The target is a penicillin-binding protein from Enterobacterales, possibly a single domain of it.

Target sequence: MDIKISIADTCFEHLSATEYDAYVAELGARVKEVYPESSLLIVHDGDETTFTAEGFHDNEEVRIVLHELQQDVLQHGHWRS

Starting antibody Fv, with heavy (HC) and light (LC) chains each numbered sequentially: VH: QVQLVQSGAEVKKPGSSVKVSCKASGGTSRANGISWVRQAPGQGLEWMGWIIPMDGKANYAQKFQGRVIITADESSNTAYMELNSLKSEDTAVYYCAKIENNLLILPPSGADLSFAIWGQGTMVTVSS VL: DIVLTQTPLSLPVSLGDQASISCRSSQSVVLSNGNNALHWYLQKPGQSPKLLIYKASNRYSGVPDRFSGSGSGTDFTLKISRVEAEDLGVYFCSQSFGPSSVTFGAGTKLELK

Backbone model:
Amino acid sequence: MDIKISIADTCFEHLSATEYDAYVAELGARVKEVYPESSLLIVHDGDETTFTAEGFHDNEEVRIVLHELQQDVLQHGHWRS
Amino acid sequence: QVQLVQSGAEVKKPGSSVKVSCKASGGTSRANGISWVRQAPGQGLEWMGWIIPMDGKANYAQKFQGRVIITADESSNTAYMELNSLKSEDTAVYYCAKIENNLLILPPSGADLSFAIWGQGTMVTVSS
Amino acid sequence: DIVLTQTPLSLPVSLGDQASISCRSSQSVVLSNGNNALHWYLQKPGQSPKLLIYKASNRYSGVPDRFSGSGSGTDFTLKISRVEAEDLGVYFCSQSFGPSSVTFGAGTKLELK
């Protein structure tokens, strides 16, 4: 069960390096809470945020959950405090 | 249960290239990384770079940038390290090692790269 | 690059002794999540390195509890409470603080007096 989250470069234009680190750490923790048996890779490269899920019963459902988690962490995460 | 088996010893002339293979047996994740480390005779350990197959991009130590190419073939669970323009100081045992962490964030800091499982090593001798 | 300085470079012991090995980093290796990106390996003659301690203080699976790691930031210590014959070899510390910046200490040879 493998997950890759590629975060768009434009997401970071308004974040400090410290804020980015805190954001991705919180996102990683949240994803591992939902999918504790997964191997998780978070990168930032490219123009769009994308989600890849492999080896799940329903990979598309996982991608939807990942998108929702990413949005919630970005907008409401503890890293903002 | 994961084991890393490397290709056999090689003797090379200066200016040539070497390509060392590292085959993983047992279940390995495409999101886990493979690192390359060398050790010259009687010397310490020197990290060369790593690859995460699911990412597909290699990361290189500054010293080896431009001379080393690290790749992965997912169909055979094999990683490769190619070192070009060999010199006598490149004589070393070359190891592959599996990165222990199953949560990786790239870049920047936050990578906790401990190497739990190591290949047996490949002796590469560069001599005229 | 982050330089790791190990002391001593050679540590002669008798079996049953306590052993202590120091690793000092040229800069802090504390990650943003609070973890120390510092690890300890043992290499026996003719063998590949074996992971002992990760994140400064966590024993890897199967490592005896006579091994302990401590320290934070720049100063780290590996201790062996009672040295056994199987513990002889060269100990390396390693840091992985930044991507593409893994380095190792020069090693400490644990050997019989």
């Amino acid at each position: 069960m493998d997950i890759k989250i590629s975060i768009a470069d434009t997401c970071f234009e308004h974040l400090s390096a410290t804020e980015y680190d805190a954001y991705v750490a919180e996102l990683g923790a949240r994803v591992k809470e939902v999918y504790p048996e997964s191997s998780l890779l978070i990168v930032h490269d490219g123009d769009e945020t994308t989600f890849t899920a492999e080896g799940f019963h329903d990979n598309e459902e996982v991608r939807i959950v990942l998108h929702e988690l990413q949005q919630d962490v970005l907008q409401h995460g503890h890293w903002r405090s | 249960q994961v084991q890393l088996v490397q290709s056999g010893a090689e003797v090379k002339k200066p200016g040539s290239s070497v390509k060392v293979s590292c085959k993983a047996s047992g279940g390995t994740s495409r999101a886990n990384g493979i690192s390359w480390v060398r050790q010259a005779p009687g010397q310490g350990l020197e990290w060369m770079g790593w690859i995460i197959p699911m990412d597909g991009k290699a990361n290189y130590a500054q010293k080896f940038q431009g001379r080393v190419i690290i790749t992965a073939d997912e169909s055979s669970n094999t990683a490769y390290m190619e070192l070009n323009s060999l010199k006598s100081e490149d004589t070393a045992v070359y190891y592959c090692a599996k990165i222990e962490n199953n949560l990786l964030i790239l870049p920047p800091s936050g990578a906790d790269l401990s190497f739990a499982i190591w290949g047996q090593g490949t002796m590469v001798t560069v001599s005229s | 690059d982050i330089v790791l300085t190990q002391t001593p470079l050679s540590l002669p012991v008798s079996l049953g002794d306590q052993a202590s090995i120091s690793c000092r980093s040229s800069q802090s290796v504390v990650l943003s999540n609070g973890n120390n990106a510092l690890h300890w390996y043992l290499q026996k003659p003719g063998q590949s390195p074996k992971l002992l301690i990760y994140k400064a203080s966590n024993r890897y699976s199967g490592v005896p509890d006579r091994f302990s790691g401590s320290g934070s930031g720049t100063d780290f210590t590996l201790k062996i409470s009672r040295v056994e014959a199987e513990d002889l070899g060269v100990y390396f510390c390693s840091q992985s603080f930044g991507p593409s910046s893994v380095t190792f200490g020069a090693g400490t040879k644990l050997e019989l007096k």

All structures and outcomes here come from a prediction model, not from measurement, and real binding may differ.

Changing LC Ser32 to His leaves the ranking about the same. In CDR-L1, the serine only grazes Asp21 on the target's helix. Histidine rests against it more fully, to no evident benefit, so the starting sequence remains the working design.

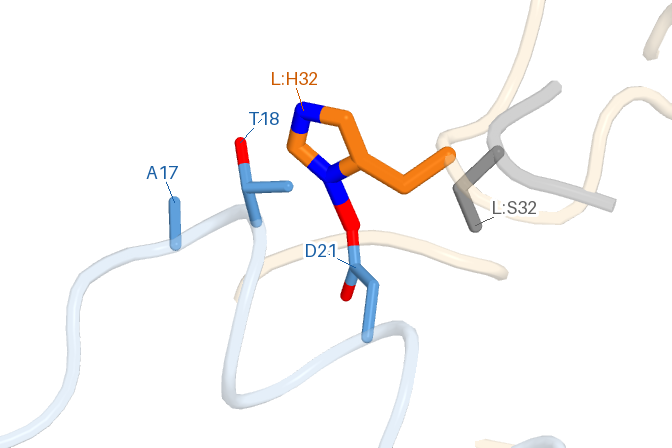
LC Ser32 to His near target Ala17, Thr18 and Asp21, with the old side chain gray, the new one orange and target residues blue. Here and below, any dashes link polar atoms that lie close in one sampled model; the description keeps to bonds found in a majority of the models.

HC Leu104 to Tyr, in CDR-H3, also ranks about level and is not kept. Leucine's backbone hydrogen-bonds to target Leu40 and Ile42, pairing with the edge of a strand. Tyrosine gives up those bonds and lies against target Val24, Gly28 and Ile42, perhaps an even trade.

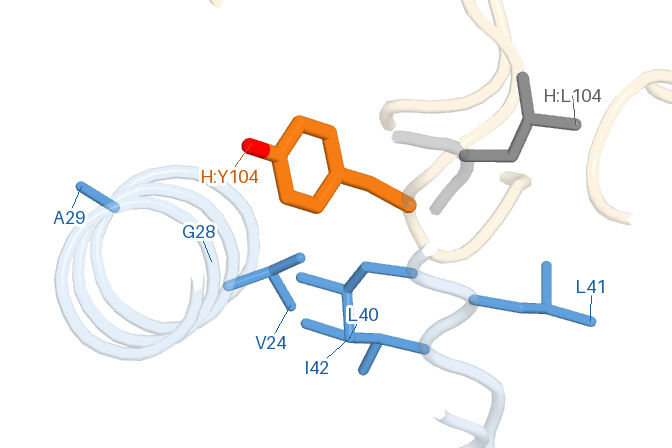
HC Leu104 to Tyr with target Val24, Gly28, Leu40 and Ile42.

With HC Leu104 and Ile105 both changed to Trp, the ranking holds steady. Trp104 covers target Gly28, Leu40 and Ile42 but retains only the backbone bond to Ile42. Trp105 adds target Ala25 to isoleucine's contacts with Val24 and Ile42. The bulk fits without an apparent advantage, and neither change is kept.

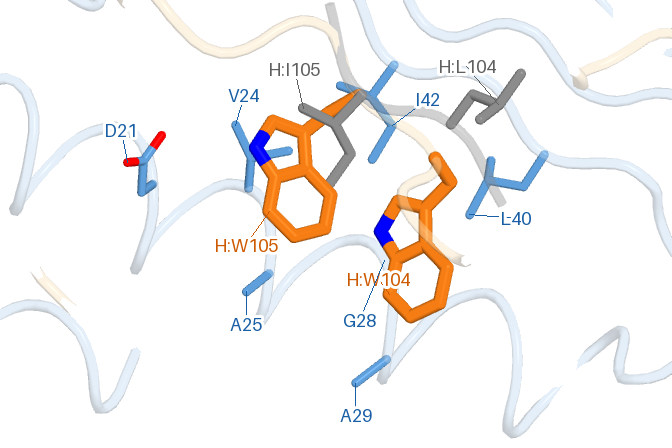
HC Leu104 to Trp and Ile105 to Trp with target Val24, Ala25, Gly28, Leu40 and Ile42.

The variant with HC Ile52 to Ser and Leu106 to Asn ranks worse and is dropped. Ile52, in CDR-H2, and Leu106 both touch target Leu41, and Leu106 also reaches Val43. The model cannot place the variant reliably. Polar side chains plausibly suit this hydrophobic strand face poorly, though either change could be responsible.

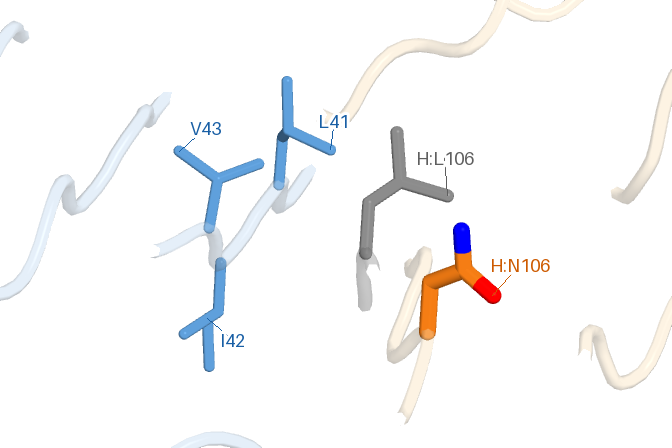
HC Leu106 to Asn with target Leu41, Ile42 and Val43.

Combining HC Leu104 to Phe with Pro108 to Arg makes little difference. Phe104 preserves both backbone bonds and touches target Leu41. Where proline had no stable contact, Arg108 meets target Phe12, Tyr20 and His44 and forms a backbone hydrogen bond with Asp21. Losses elsewhere, including HC Leu106's contact with Leu41, may offset these gains. The working design stands.

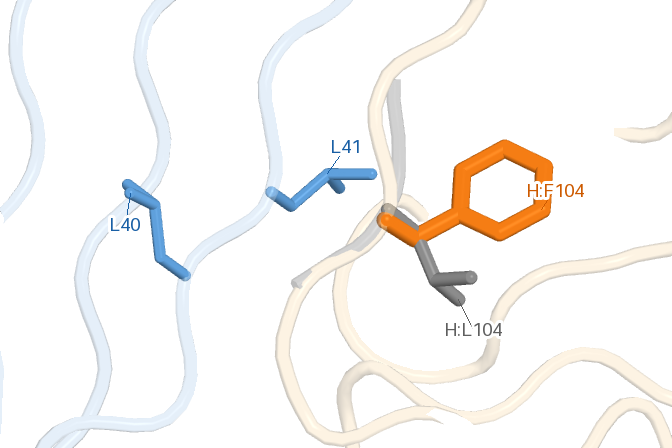
HC Leu104 to Phe with target Leu40 and Leu41.

HC Ser29 to Lys, Ile52 to Leu and Leu103 to Ser together rank worse and are discarded. The original residues provide, respectively, CDR-H1 hydrogen bonds to target Asp2 and Ser39, contact with Leu41, and contact with Gly28 and Leu40. No dependable complex emerges, so the cost cannot be traced to one position.

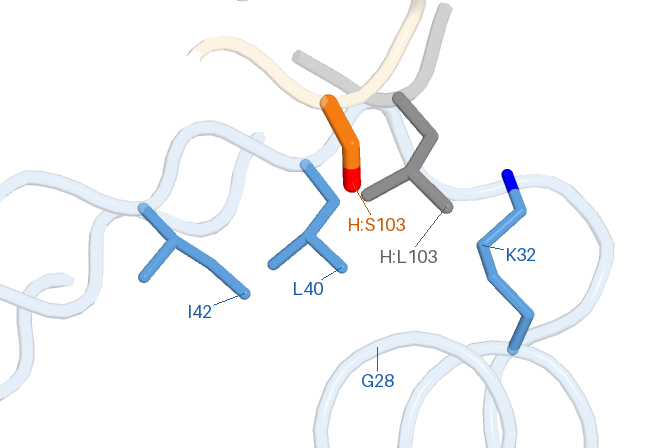
HC Leu103 to Ser with target Gly28, Lys32, Leu40 and Ile42.

HC Asn102 to Ser, Leu103 to Glu and Leu104 to Thr give a variant that ranks better and becomes the working design. Position 102 loses its contact with target Ser39 and its backbone bond to Leu40. Glu103, replacing a hydrophobic contact, now hydrogen-bonds to Ser39 and takes over the backbone pairing with Leu40. Thr104 rests on Leu40 without leucine's backbone bonds. The loop appears to shift along the strand, and no single change can take the credit.

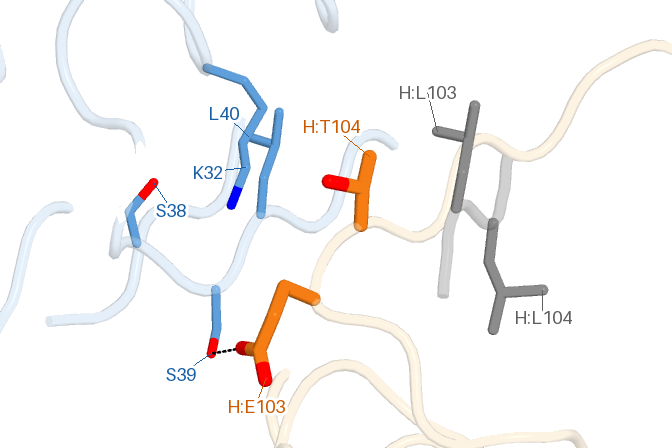
HC Leu103 to Glu and Leu104 to Thr with target Lys32, Ser38, Ser39 and Leu40, the old binder overlaid on the new pose.

Changing HC Thr104 to Phe ranks worse, so threonine stays. The contact moves from target Leu40 to Leu41, and LC Ser32 loses touch with target Asp21. Threonine's β-branched shape favors extended backbones and may suit this loop, but phenylalanine was tolerated earlier, so the preference probably depends on its neighbors.

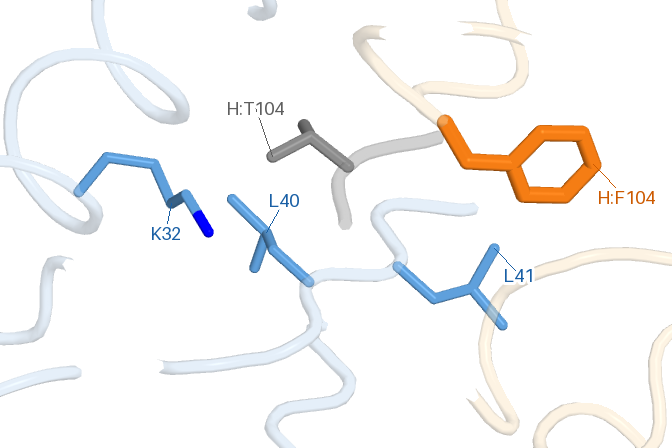
HC Thr104 to Phe with target Lys32, Leu40 and Leu41.

HC Asp55 to Tyr ranks far worse and is not adopted. This CDR-H2 aspartate forms a salt bridge with target Lys4, while lying near the like-charged Asp45. With tyrosine, the binder's placement becomes uncertain. Losing the bridge, or adding a bulky ring, presumably outweighs any relief from repulsion.

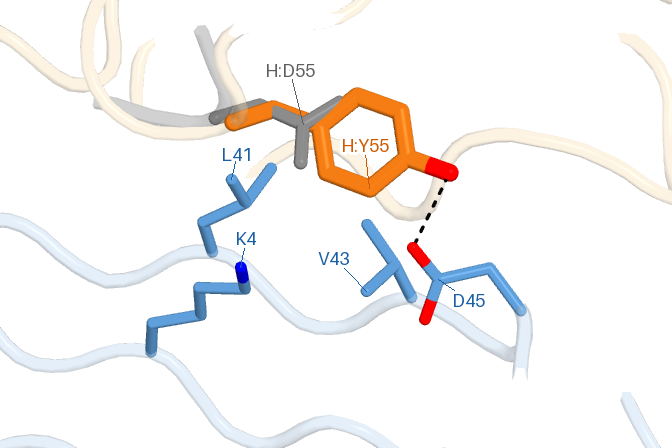
HC Asp55 to Tyr with target Lys4, Leu41, Val43 and Asp45.

With HC Glu103 to Val and Pro107 to Ser, the design ranks far better, and both changes carry forward. Valine trades glutamate's bonds to target Ser39 and Leu40 for packing against Leu40 and Lys32, whose long stem offers a nonpolar surface. Position 107 moves from target Ile42 to the helix, touching Tyr20 and hydrogen-bonding to Asp21. HC Ser29 also regains its bond to target Asp2. Both new side chains look well matched to their surroundings, but their contributions are not separated.

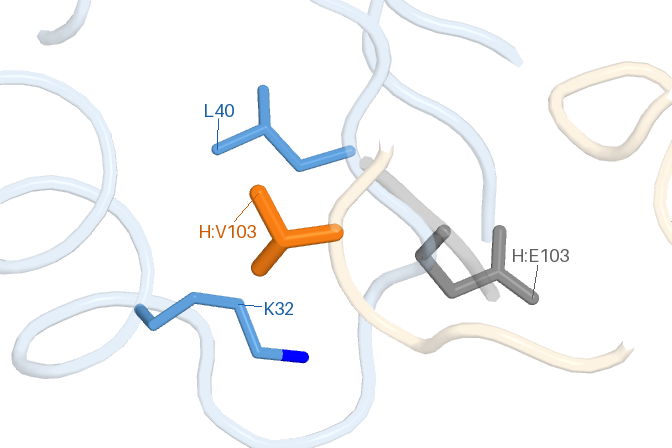
HC Glu103 to Val with target Lys32 and Leu40, the old binder overlaid on the new pose.

A variant carrying HC Ile52 to His, Thr104 to Ser and Ser109 to Asp ranks far worse and is set aside. In the working design, Ile52 and Thr104 touch target Leu41, Thr104's backbone pairs with Leu40 and Ile42, and Ser109 hydrogen-bonds to Asp21. The variant has no trustworthy modelled structure. Weaker packing on Leu41 and repulsion between the two aspartates are both plausible causes.

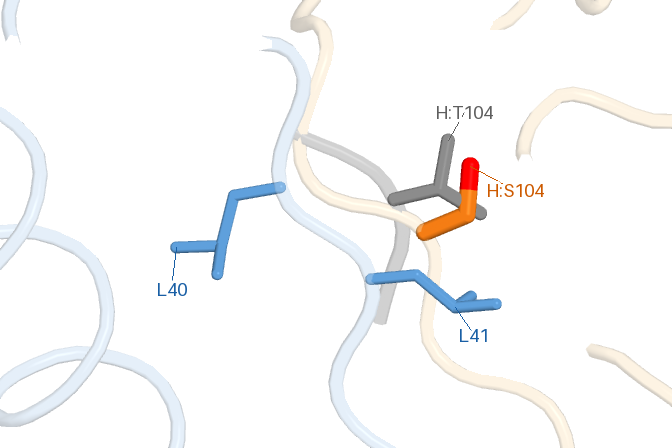
HC Thr104 to Ser with target Leu40 and Leu41.

On its own, HC Ser102 to Asp ranks better and enters the working design. Aspartate keeps serine's backbone bond to target Leu40, while adding contact with Ser39 and a salt bridge to Lys32. An acid within reach of that lysine is the likely source of the gain.

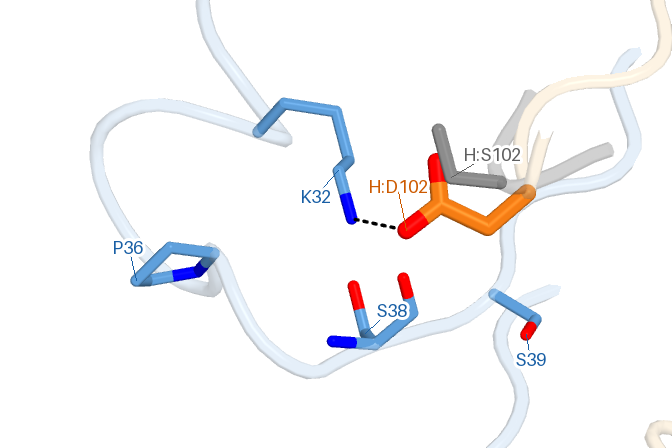
HC Ser102 to Asp with target Lys32, Pro36, Ser38 and Ser39.

The ranking is essentially unchanged by HC Ala31 to Val. In CDR-H1, alanine touches only target Ser39, whereas valine also reaches Leu40 and Leu41. HC Ser29's bond to target Asp2 disappears, which may cancel the extra packing. Alanine is retained.

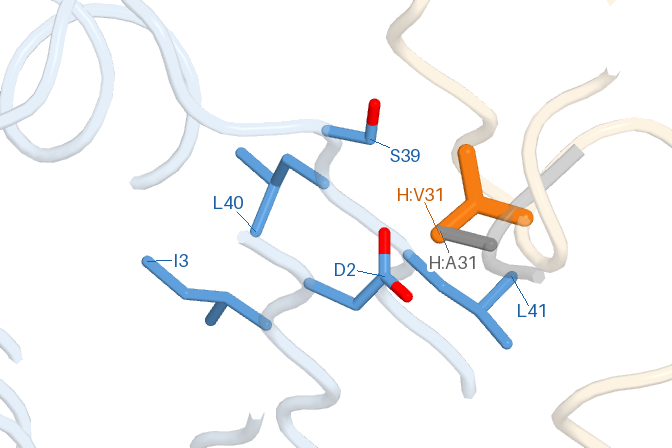
HC Ala31 to Val with target Asp2, Ile3, Ser39, Leu40 and Leu41.

HC Ser29 to Thr, Ile105 to Val and Ser109 to His rank far worse as a set and are not kept. Thr29 loses the hydrogen bonds to target Asp2 and Ser39. His109 lies against target Ala17 and Tyr20 instead of bonding to Asp21. Val105 still touches target Val24 and Ile42, so the lost serine bonds are the more visible explanation, though none of the changes is isolated.

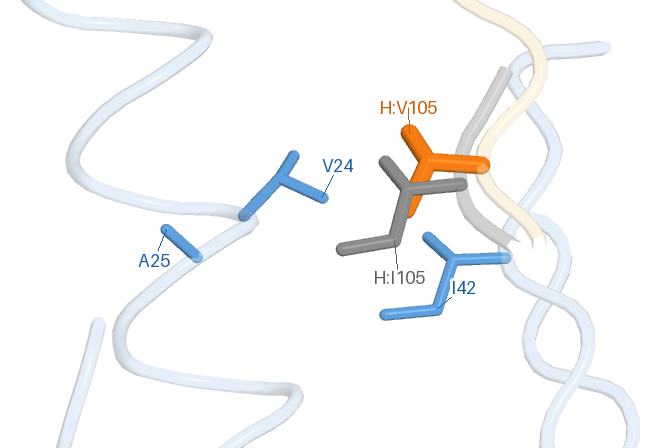
HC Ile105 to Val with target Val24, Ala25 and Ile42.

Changing HC Met54 to Gln and Leu106 to His ranks far worse, leaving the working design as it is. Methionine spans target Asp2, Ile3, Lys4, Thr52 and Glu54, while Leu106 touches Val43 and pairs its backbone with Ile42. The model finds no convincing arrangement for the variant, possibly because both replacements bring polar groups to close-packed sites.

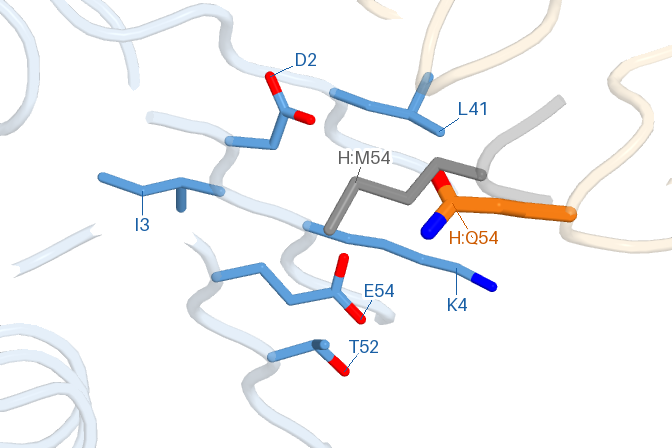
HC Met54 to Gln with target Asp2, Ile3, Lys4, Leu41, Thr52 and Glu54.

Paired changes of HC Asn32 to Met and Asp102 to Ile rank far worse and are dropped. Asn32 only brushes target Ser39, whereas Asp102 supplies the salt bridge to target Lys32, which isoleucine cannot form. That loss may matter, but the predicted complex is too uncertain to exclude an effect of methionine.

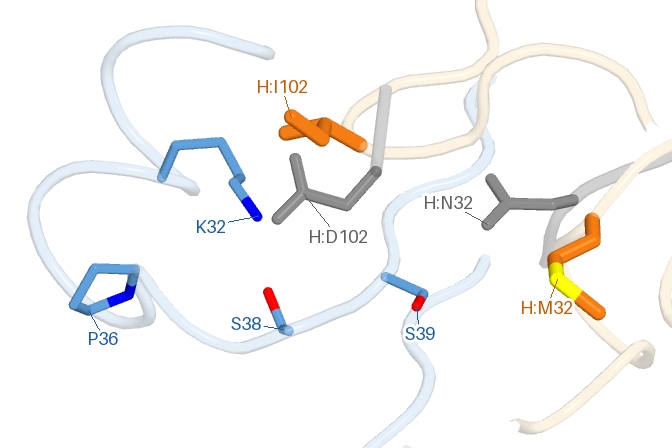
HC Asp102 to Ile and Asn32 to Met with target Lys32, Pro36, Ser38 and Ser39.

HC Ala31 to Gln with Val103 to Gln ranks far worse, and neither is adopted. Gln31 extends beyond target Ser39 to Asp2 and Leu41 and hydrogen-bonds to the backbone of Ile3 and Ser39. However, HC Ser29 loses its bond to Asp2, and HC Met54 loses contact with Asp2 and Ile3. Gln103 keeps target Leu40 but leaves Lys32. The new contacts seem not to compensate for those lost.

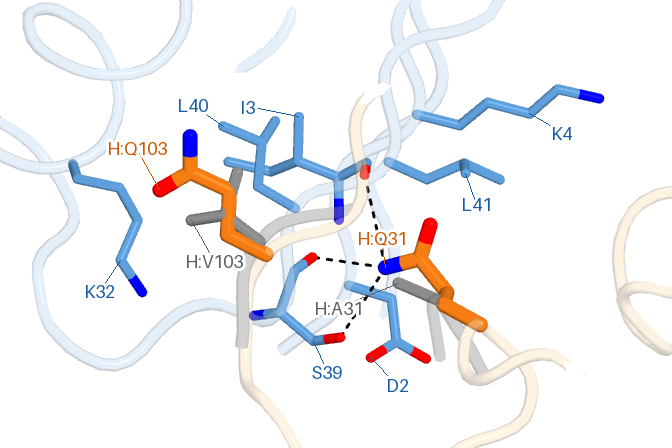
HC Ala31 to Gln and Val103 to Gln with target Asp2, Ile3, Lys32, Ser39, Leu40 and Leu41.

The best design carries HC Asn102 to Asp, Leu103 to Val, Leu104 to Thr and Pro107 to Ser. It ranks far better than the start, with a confidently predicted interface.

Final sequence: VH: QVQLVQSGAEVKKPGSSVKVSCKASGGTSRANGISWVRQAPGQGLEWMGWIIPMDGKANYAQKFQGRVIITADESSNTAYMELNSLKSEDTAVYYCAKIENDVTILSPSGADLSFAIWGQGTMVTVSS VL: DIVLTQTPLSLPVSLGDQASISCRSSQSVVLSNGNNALHWYLQKPGQSPKLLIYKASNRYSGVPDRFSGSGSGTDFTLKISRVEAEDLGVYFCSQSFGPSSVTFGAGTKLELK

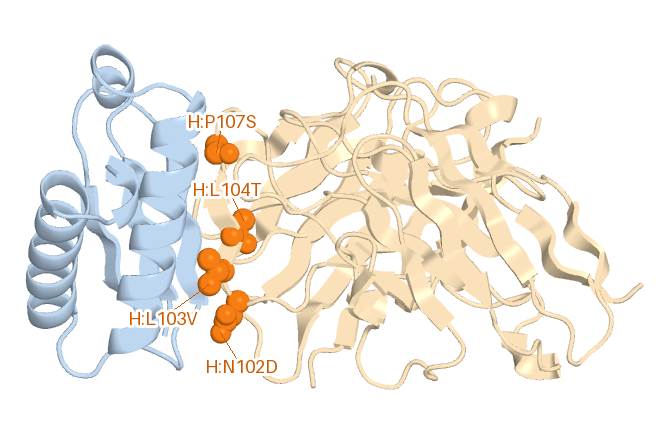
The final complex, with the target pale blue, the binder pale orange and side chains that differ from the start as orange spheres.

For this target, the predictions favor a CDR-H3 that runs along the exposed strand, with the backbone of HC 102, 104 and 106 bonding to target Leu40 and Ile42. They favor an acid at HC 102 for target Lys32, valine and threonine at HC 103 and 104, and hydrophobic side chains at HC 52, 105 and 106 for target Leu41, Val24, Ile42 and Val43. On the helix, serines at HC 107, HC 109 and LC 32 bond to target Asp21, while HC Pro108 lies against Phe12, Ala17 and Tyr20.

Across the sheet, the favored design keeps HC Met54 in its broad contact and HC Ser29 bonded to target Asp2 and Ser39. HC Arg30, Asp55 and Lys57 complement the charges of target Glu54, Lys4 and Asp45.

The predictions argue against removing the acids at HC 55 and 102, placing polar residues on the hydrophobic strand face, or replacing the hydrogen-bonding serines, although most of this evidence comes from combined changes. Larger side chains that merely add contact bring no predicted gain.